Target, orotate phosphoribosyltransferase: MPVNPEYRSRLLELIRREAVRLGEVKLSKGSTSPYYIDCRMVTTHPEGAFLLGEVILDMLEGMAVDAIGGPTLGADPIVGAVCYASYCRNRPLPGFIVRKAAKEHGLQKMIEGHLRPGANVVVVEDVLTTGGSVLEAIGEIVKAGGKVVQIIGIVDRLQGARERFEAAGHRFTPIFTKTDLGLQ

Starting antibody Fv: VH: EVQLLESGGGVVQPGGSLRLSCAASGFDFSGTVMNWVRQAPGRGLEWVSAILNNGGFTYYADSVKGRFTISRDNSKNTLYLQMNSLRAEDTAVYYCAKLFADEDEEEPKPENRYWGQGTLVTVSS VL: DIVMTQSPLSLPVTPGEPASISCRSSQSLFDPIIPNALDWYLQKPGQSPQLLIYLASNRASGVPDRFSGSGSGTDFTLKISRVEAEDVGVYYCMQRGHNPLTFGQGTRLEIK

A model of the two together, with the target as the first chain:
């Protein structure tokens, strides 16, 4: 089903206004960027949380989905927003969080929240670069018995994540790409 | 050798229009955010506008919003500024500027900041 | 908009003496992602601006070590340990941590 075009347009404007920062930034690998995309400025924004909940639920319309989750911390506010919106629609969608690393002492629970074995799962993330942390989270979801049916990102930077997800057999649908933001 | 060559300046009456161009060479134009900065005669620098790499997002100073339009043609390595409803306070030298390093540049050298020589816009009756 | 306030606006200096220029922002420029996004430019007579210092304290390539920058948050300083004749011009600070980008008013450095 098509996403509400007004909500998508409002979300794009919010990203332009709140998330994109002009200015030279050093990236973790030593390269630079003339801009930074801080999607937390949108995912923790009241209008952003509303729009994301509605847009993502529209994207999931007609799909058999039992849970929504993703890697901490980028996914956490997205999961919350969708959980809230799903209750408001009377079609509740429980959420979970995947930890990045186990704590000390060996046995560590990597998944927090509501995920049952056999569940159809949507995985969310705020900004996709290479997709590595999402693939690691998927590994933990599969160990817990989940079946990933969809990956959703707010912004795909077009740095190979789609190719990696598809090569691993996963369906990926970003809300926006780097191109939609006026970036190459 | 990097060059930013502005053109299109001139004398115009209040309420008139001008279109500035900036021809870029010697760097990956499509990989960078481009800016216009102006300097009124005998005055300081004022940032005017910026445009992201492929032109999807544009940003403007409040003083020019609604009257000026920044654009780019990456196939021609050219930056533009369409200036409408010009006012006397828009009189300035307009610089085309690369104020930031390119995306994914492995040499984060700040001297990769470039300014053109500027083009003079005079708005007078 | 963040207002950048430079002091002094005019700075006559005897050659060989130190010089110091202050730049103060109306809001903190601290940001855990883009900390102290404050640059210093020199515009020599008849020339376009050229970068001296980026991110408050880093000298651009080719800039003599007599130039140094310091500061954080709201208060930033450019120092010249020993002024030379070639240092004449107008010095601007520019913040790029918040949109829109904004410049200080400029400090005109002159030789007495």
């Amino acid at each position: 089903m098509p996403v509400n075009p007004e909500y998508r347009s409002r979300l794009l404007e919010l990203i332009r206004r709140e998330a994109v920062r002009l200015g030279e930034v050093k990236l973790s690998k030593g390269s630079t960027s003339p801009y930074y995309i801080d999607c937390r400025m949108v995912t923790t924004h009241p209008e952003g949380a509303f729009l994301l909940g509605e847009v993502i639920l529209d994207m999931l319309e007609g799909m058999a989905v039992d849970a929504i989750g993703g890697p901490t911390l980028g996914a956490d506010p997205i999961v919350g927003a969708v959980c809230y919106a799903s209750y408001c629609r009377n079609r509740p969608l429980p959420g979970f969080i995947v930890r990045k690393a186990a704590k000390e002492h060996g046995l560590q629970k990597m998944i927090e929240g509501h995920l049952r074995p056999g569940a159809n799962v949507v995985v969310v993330e705020d900004v996709l670069t290479t997709g590595g942390s999402v693939l690691e989270a998927i590994g933990e979801i599969v160990k817990a018995g989940g079946k990933v049916v969809q990956i959703i990102g707010i912004v795909d930077r077009l740095q190979g994540a789609r190719e990696r997800f598809e090569a691993a057999g996963h369906r990926f649908t970003p809300i926006f790409t780097k191109t939609d933001l006026g970036l190459q | 050798e990097v060059q930013l060559l502005e053109s299109g300046g001139g004398v115009v009456q209040p309420g008139g229009s001008l279109r500035l161009s900036c021809a870029a060479s010697g760097f990956d134009f499509s990989g960078t955010v481009m800016n216009w900065v102006r300097q009124a005669p005998g005055r300081g620098l004022e940032w005017v506008s910026a445009i992201l790499n492929n032109g999807g997002f544009t940003y403007y100073a409040d003083s020019v919003k609604g009257r000026f339009t920044i654009s780019r043609d990456n196939s021609k390595n050219t930056l533009y500024l369409q200036m409408n409803s010009l006012r006397a306070e828009d009189t300035a030298v307009y610089y085309c500027a690369k104020l930031f390093a390119d995306e994914d540049e492995e040499e984060p050298k700040p001297e990769n900041r470039y300014w053109g020589q500027g083009t003079l816009v005079t708005v007078s009756s | 908009d963040i207002v950048m306030t430079q002091s002094p606006l005019s700075l006559p200096v005897t050659p060989g003496e130190p010089a110091s220029i202050s730049c103060r922002s109306s809001q903190s420029l601290f940001d855990p992602i883009i900390p102290n996004a404050l640059d210093w430019y020199l515009q020599k007579p008849g020339q376009s601006p050229q970068l001296l210092i980026y991110l408050a304290s880093n000298r651009a390539s080719g800039v003599p070590d007599r130039f140094s920058g310091s500061g954080s948050g709201t208060d930033f300083t450019l120092k010249i340990s020993r002024v030379e004749a070639e240092d004449v011009g107008v010095y601007y600070c520019m913040q790029r941590g918040h949109n829109p980008l904004t410049f200080g008013q400029g400090t005109r450095l002159e030789i007495k």

The site centered on the target's strands and loops from Val20 to Tyr36, flanked by helical Arg16 and the C-terminal stretch from Leu181 to Gln184. Binder residues are marked HC (heavy chain) or LC (light chain) and numbered sequentially along each chain; unmarked residues are the target's. All structures and binding changes here were computed, not observed in experiments. Each variant was built on the baseline, the best design up to that point.

## Variant 1

With HC p.Asn54Gln, HC p.Glu103Thr and LC p.Gly97Trp, the binder was predicted to hold the target far less firmly. HC Asn54 had hydrogen-bonded to the backbone of Gly182 and Leu183. HC Glu103 had touched Pro34, hydrogen-bonded to Tyr35 and formed salt bridges with Arg157 and Lys178, while LC Gly97 had only grazed Arg21.

The variant could not be placed reliably on the target, so its contacts were unknown. Lost charge pairing or the bulk of tryptophan may have mattered, but neither was tested alone. The starting design remained the baseline.

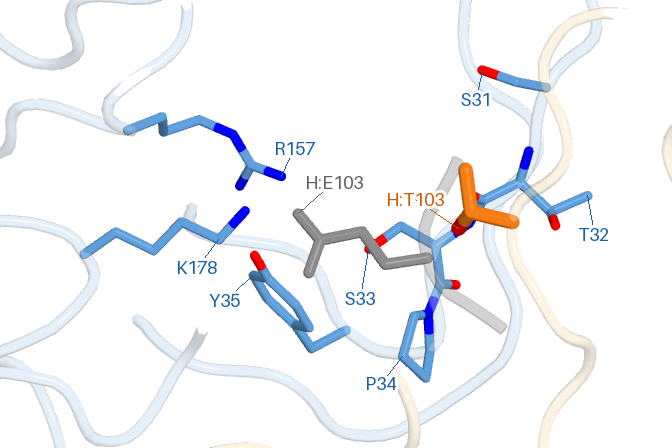
HC p.Glu103Thr, overlaid on the earlier pose near Pro34, Tyr35, Arg157 and Lys178, with the old side chain gray, the new one orange and target residues blue. The close-ups each come from a single predicted structure, whose polar contacts are dashed; the discussion ignores those that don't recur across predictions.

## Variant 2

Under HC p.Asn53Phe, predicted affinity went up. In CDR-H2, the asparagine had touched Leu183 and made a backbone hydrogen bond with Gly182. Phenylalanine gave up that bond but lay against both Leu183 and Tyr35. HC Leu52 also shifted from Leu183 to Tyr35, and framework HC Trp47 reached Leu22.

An aromatic ring probably suited this spot because it could cover nonpolar surface that a small amide left exposed. This variant became the baseline.

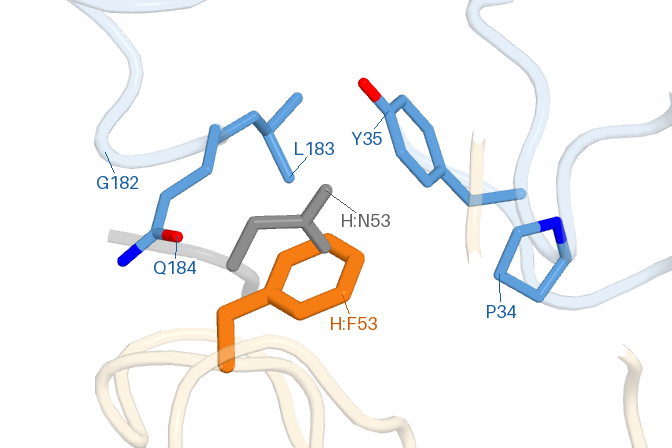
HC p.Asn53Phe beside Pro34, Tyr35, Gly182 and Leu183.

## Variant 3

When HC p.Val33Ile was made, modelled recognition of the target continued essentially unaltered. Valine in CDR-H1 had rested on Pro34, and the longer isoleucine reached Leu22 as well. However, HC Trp47 lost Leu22 and HC Leu52 lost Tyr35, so the extra carbon seemed to redistribute packing more than add to it. The swap was not kept.

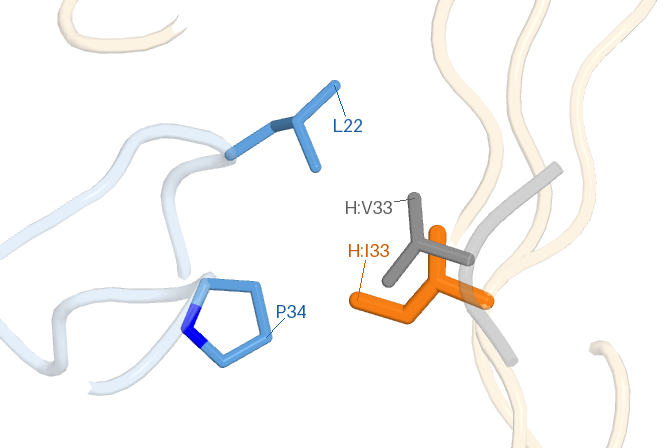
HC p.Val33Ile with Leu22 and Pro34.

## Variant 4

For HC p.Gly31Arg, HC p.Ala101Pro and LC p.Asp31Asn, the computed change in binding was an increase. In CDR-H3, HC Ala101 had only brushed Thr32, whereas proline sat against Glu24. HC position 31 stayed at the fringe of Gln184, and LC position 31 had no stable contact either way. Elsewhere, HC Phe53 traded Leu183 for Pro34, HC Glu103 left Tyr35, and HC Glu105 paired with Lys178.

Proline may have stiffened the loop in a useful shape, though the gain could not be assigned to one swap. All three entered the baseline.

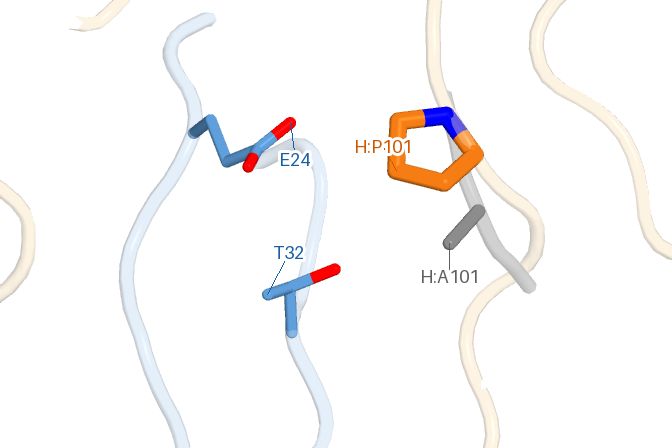
HC p.Ala101Pro with Glu24 and Thr32.

## Variant 5

The combination of HC p.Glu106Asp, LC p.Pro32Ser and LC p.Asn99Gly was favorable for predicted binding. LC Gly99 in CDR-L3 lost the asparagine's packing against Leu22 but retained the backbone hydrogen bond to it, an interaction that needs no side chain. HC position 106 remained marginal to Lys29, and LC Ser32 just reached Lys26, where proline had made no lasting contact.

HC Glu111 no longer sat close to Glu24, which may have eased repulsion, although the HC Glu105 salt bridge also disappeared. The contacts did not clearly explain the gain. All three swaps were carried forward.

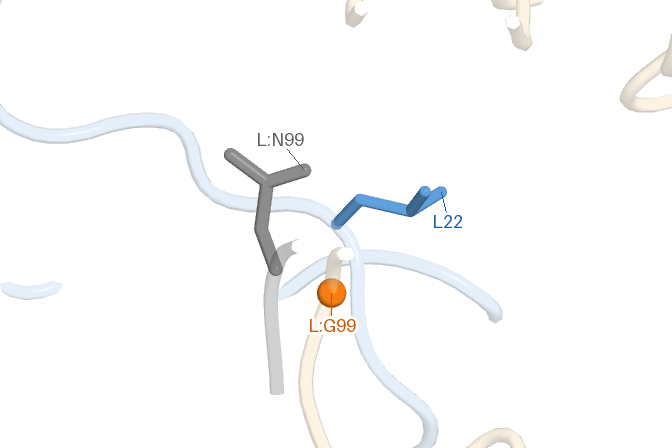
LC p.Asn99Gly next to Leu22.

## Variant 6

With HC p.Asp104Gly, the modelled binder held the target about as firmly as before. Both aspartate and glycine merely skimmed Ser31, suggesting that this CDR-H3 side chain contributed little. The baseline was unchanged.

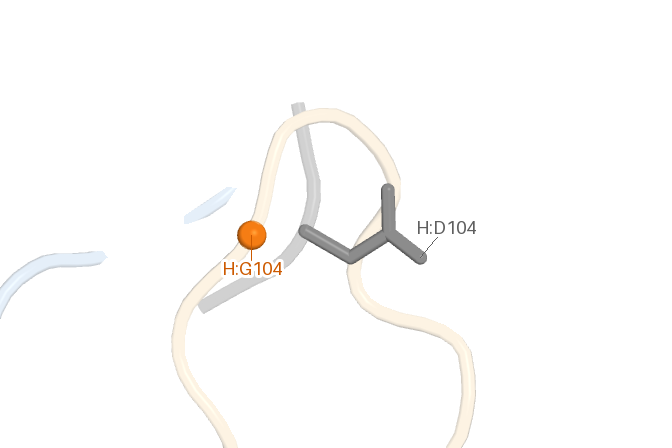
HC p.Asp104Gly, with no target residue near enough to draw.

## Variant 7

Under HC p.Pro108Asp, predicted affinity held roughly steady. Proline had been at the edge of Ser31, and aspartate found no consistent partner. A new salt bridge from HC Glu103 to Lys178 came with losses elsewhere, including the HC Asn54 bond to Gly182. These shifts may have cancelled out, and the swap was dropped.

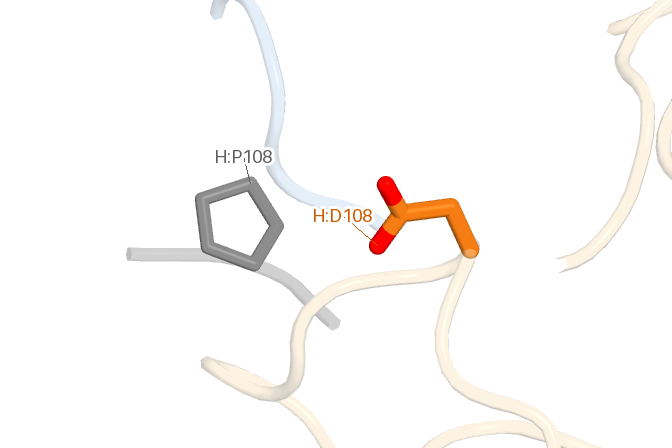
HC p.Pro108Asp, with the old binder overlaid on the new pose and no target residue near enough to draw.

## Variant 8

Once HC p.Phe57Tyr, HC p.Glu111Tyr and LC p.His98Pro were made, predicted recognition deteriorated. HC Phe57 in CDR-H2 had nestled against Arg16, Val20 and Leu183. Tyrosine kept those contacts and added hydrogen bonds to Arg16 and the Leu181 backbone. HC position 111 stayed out of steady contact, and LC position 98 lost a faint touch on Tyr36.

The added bonds may not have repaid the cost of taking a hydroxyl out of water, or proline may have strained CDR-L3. None of the swaps was kept.

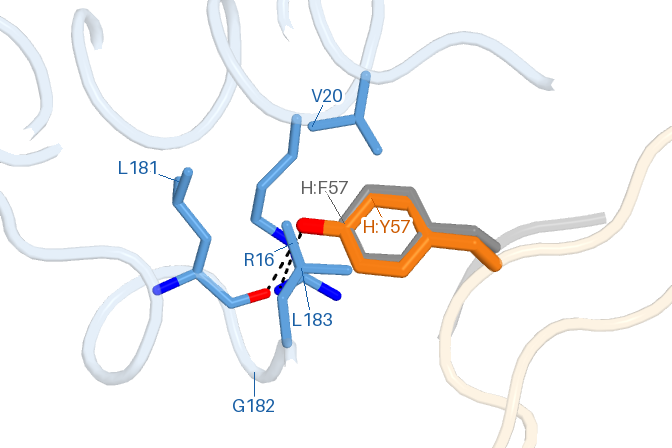
HC p.Phe57Tyr among Arg16, Val20, Leu181 and Leu183.

## Variant 9

For HC p.Tyr59Thr, HC p.Asp104Asn and HC p.Asp106Pro, the computed change in binding was a decrease. HC Tyr59 had stretched across Arg21 and Leu22 and hydrogen-bonded to the Val20 backbone. The much shorter threonine retained only Leu22, and nearby HC Phe57 lost Arg16 and Leu183 while gaining Arg21.

The two CDR-H3 positions had little or no contact before or after. Losing tyrosine's reach was therefore a plausible cause, though not an isolated one. The baseline stood.

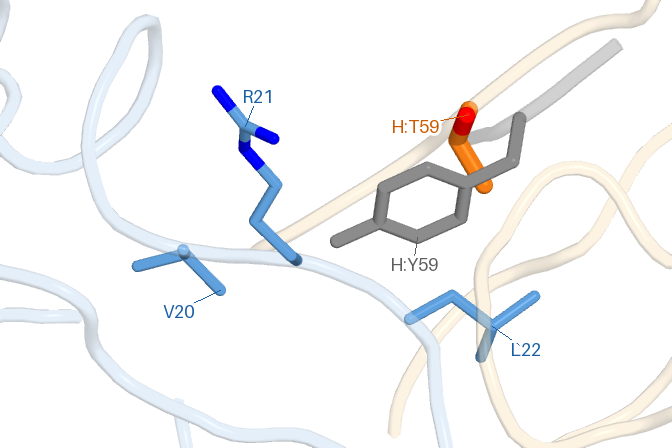
HC p.Tyr59Thr alongside Val20, Arg21 and Leu22.

## Variant 10

Together, HC p.Phe53Ser, HC p.Phe57Tyr and LC p.Gly97Phe were unfavorable in the prediction. Serine replaced the ring's packing on Pro34, Tyr35 and Gln184 with a hydrogen bond to Gln184. HC Tyr57 again bonded to the Leu181 backbone. LC Phe97 made only the glancing contacts that glycine had, while CDR-L1 lost a backbone bond to Lys26 and packing on Glu24 and Val25.

The result fitted the value of a ring at HC position 53 seen in variant 2, although the other swaps could have contributed. All three were discarded.

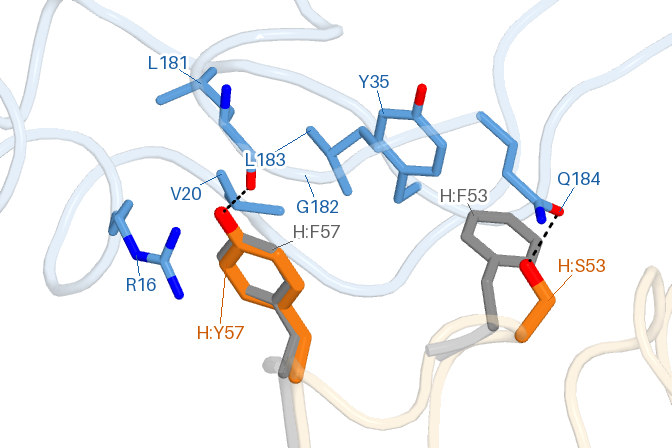
HC p.Phe57Tyr and HC p.Phe53Ser with Arg16, Val20, Tyr35, Leu181 and Gln184.

## Variant 11

With HC p.Val33Ile, HC p.Tyr59Arg and LC p.Leu101Ile, the binder was expected to hold the target far less firmly. No trustworthy pose emerged. In the baseline, HC Val33 had touched Pro34, while HC Tyr59 and LC Leu101 had both pressed on Leu22.

Since HC p.Val33Ile alone had been neutral on an earlier baseline, suspicion fell more on the other two. Arginine would bring positive charge near Arg16 and Arg21, and isoleucine's different branching might disturb the fit around Leu22. The baseline was retained.

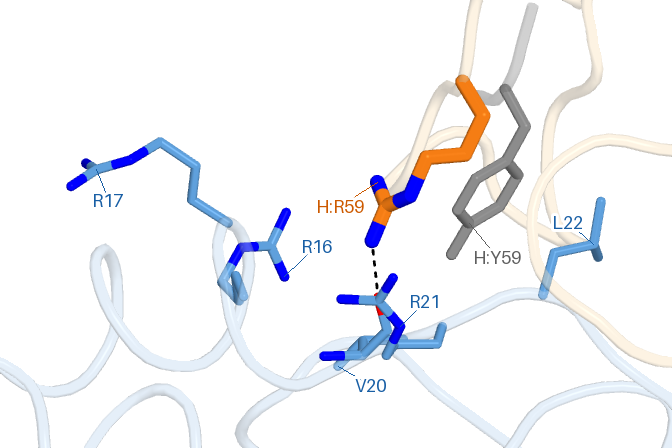
HC p.Tyr59Arg near Arg16, Val20, Arg21 and Leu22.

## Variant 12

Under HC p.Arg31Gln, HC p.Leu52Ile and HC p.Gly56Arg, predicted affinity went down. HC position 31 still only grazed Gln184, and HC Ile52 met Tyr35 as leucine had. The clearest change was at HC position 56, where glycine had scarcely reached Arg16 and arginine now lay against it. Repulsion between the two positive charges was a likely contributor. The swaps were not adopted.

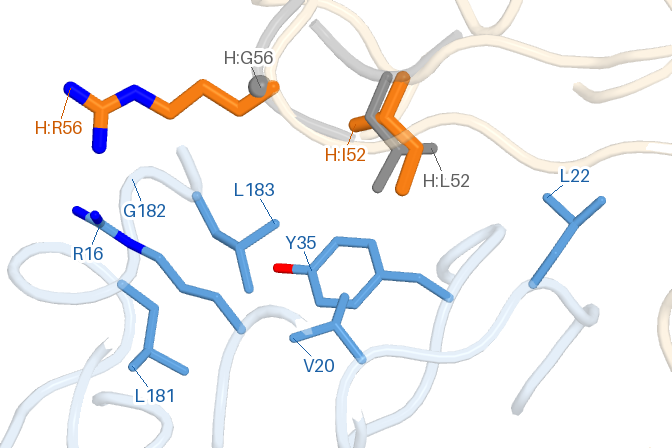
HC p.Leu52Ile and HC p.Gly56Arg with Arg16, Leu22 and Tyr35.

## Variant 13

After HC p.Phe57Trp, HC p.Phe100Tyr and HC p.Asp106Glu were made, modelled recognition deteriorated. Tryptophan kept the HC Phe57 contacts, adding Gly182 and a hydrogen bond to the Arg16 backbone. HC Tyr100 still met Leu22 and Pro34 but lost Glu24, and HC position 106 remained peripheral.

HC Trp47 and LC Leu101 both lost Leu22, and HC Tyr59 lost Arg21. The larger rings may have loosened the surrounding fit. The baseline did not change.

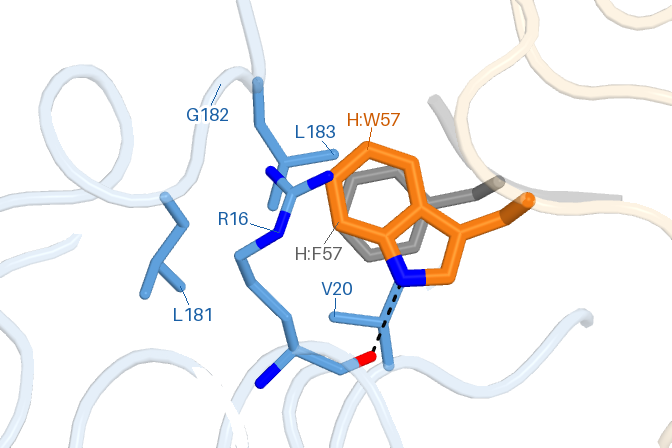
HC p.Phe57Trp among Arg16, Val20, Gly182 and Leu183.

## Variant 14

For HC p.Leu52Phe, the computed change in binding was a decrease. Leucine had leaned on Tyr35, and phenylalanine reached Leu22 and Leu183 too. HC Glu103 gained a salt bridge to Arg157, while HC Pro101 lost Glu24. The wider contact did not account for the decline, though the ring may have crowded an already filled space. The swap was not kept.

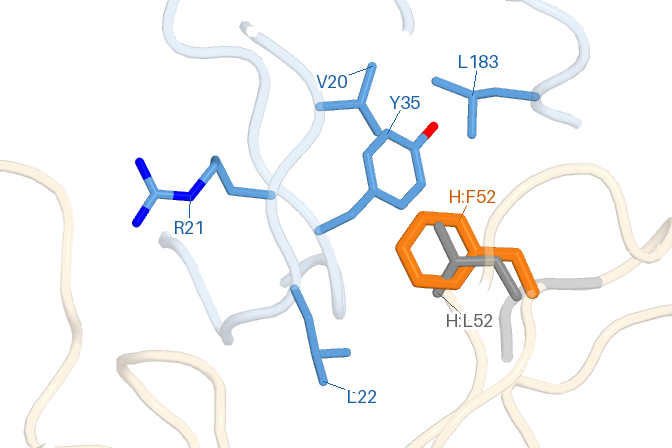
HC p.Leu52Phe between Leu22, Tyr35 and Leu183.

## Overall result and target preferences

The best design was variant 5, which had a confidently modelled interface and was predicted to bind far better than the start. It carried HC p.Gly31Arg, p.Asn53Phe, p.Ala101Pro and p.Glu106Asp, with LC p.Asp31Asn, p.Pro32Ser and p.Asn99Gly.

Final sequence: VH: EVQLLESGGGVVQPGGSLRLSCAASGFDFSRTVMNWVRQAPGRGLEWVSAILFNGGFTYYADSVKGRFTISRDNSKNTLYLQMNSLRAEDTAVYYCAKLFPDEDEDEPKPENRYWGQGTLVTVSS VL: DIVMTQSPLSLPVTPGEPASISCRSSQSLFNSIIPNALDWYLQKPGQSPQLLIYLASNRASGVPDRFSGSGSGTDFTLKISRVEAEDVGVYYCMQRGHGPLTFGQGTRLEIK

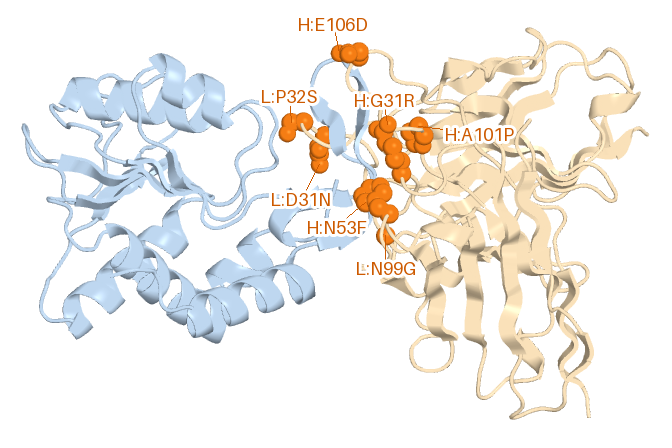
The whole final complex, with the target pale blue, the binder pale orange and side chains that differ from the start as orange spheres.

The predictions favored close nonpolar packing around Leu22, Pro34 and Tyr35. Leu22 was enclosed by HC Trp47, Ala50, Tyr59 and Phe100 and by LC Leu101. Pro34 and Tyr35 were covered by an aromatic ring at HC position 53, the only improvement traced to a single swap, supported by aliphatic HC Val33 and Leu52. The best design also kept HC Phe57 against Arg16, Val20 and Leu183.

Polar recognition relied mostly on the target's backbone: HC Tyr59 bonded to Val20, HC Asn54 to Gly182, LC Gly99 to Leu22, and LC Asn31 and Ile33 to Lys26. LC Arg96 bonded to the Glu24 backbone and supplied a positive charge for its side chain. HC positions 104 and 108 tolerated the single swaps tried, without benefit.

The predictions disfavored phenylalanine at HC position 52. On evidence from combined swaps only, they also argued against positive charge beside Arg16, removing the rings at HC positions 53 and 59, larger or more polar rings at HC positions 57 and 100, and bulky residues at LC position 97. Extra contacts or hydrogen bonds were not, on their own, a reliable sign of better predicted binding.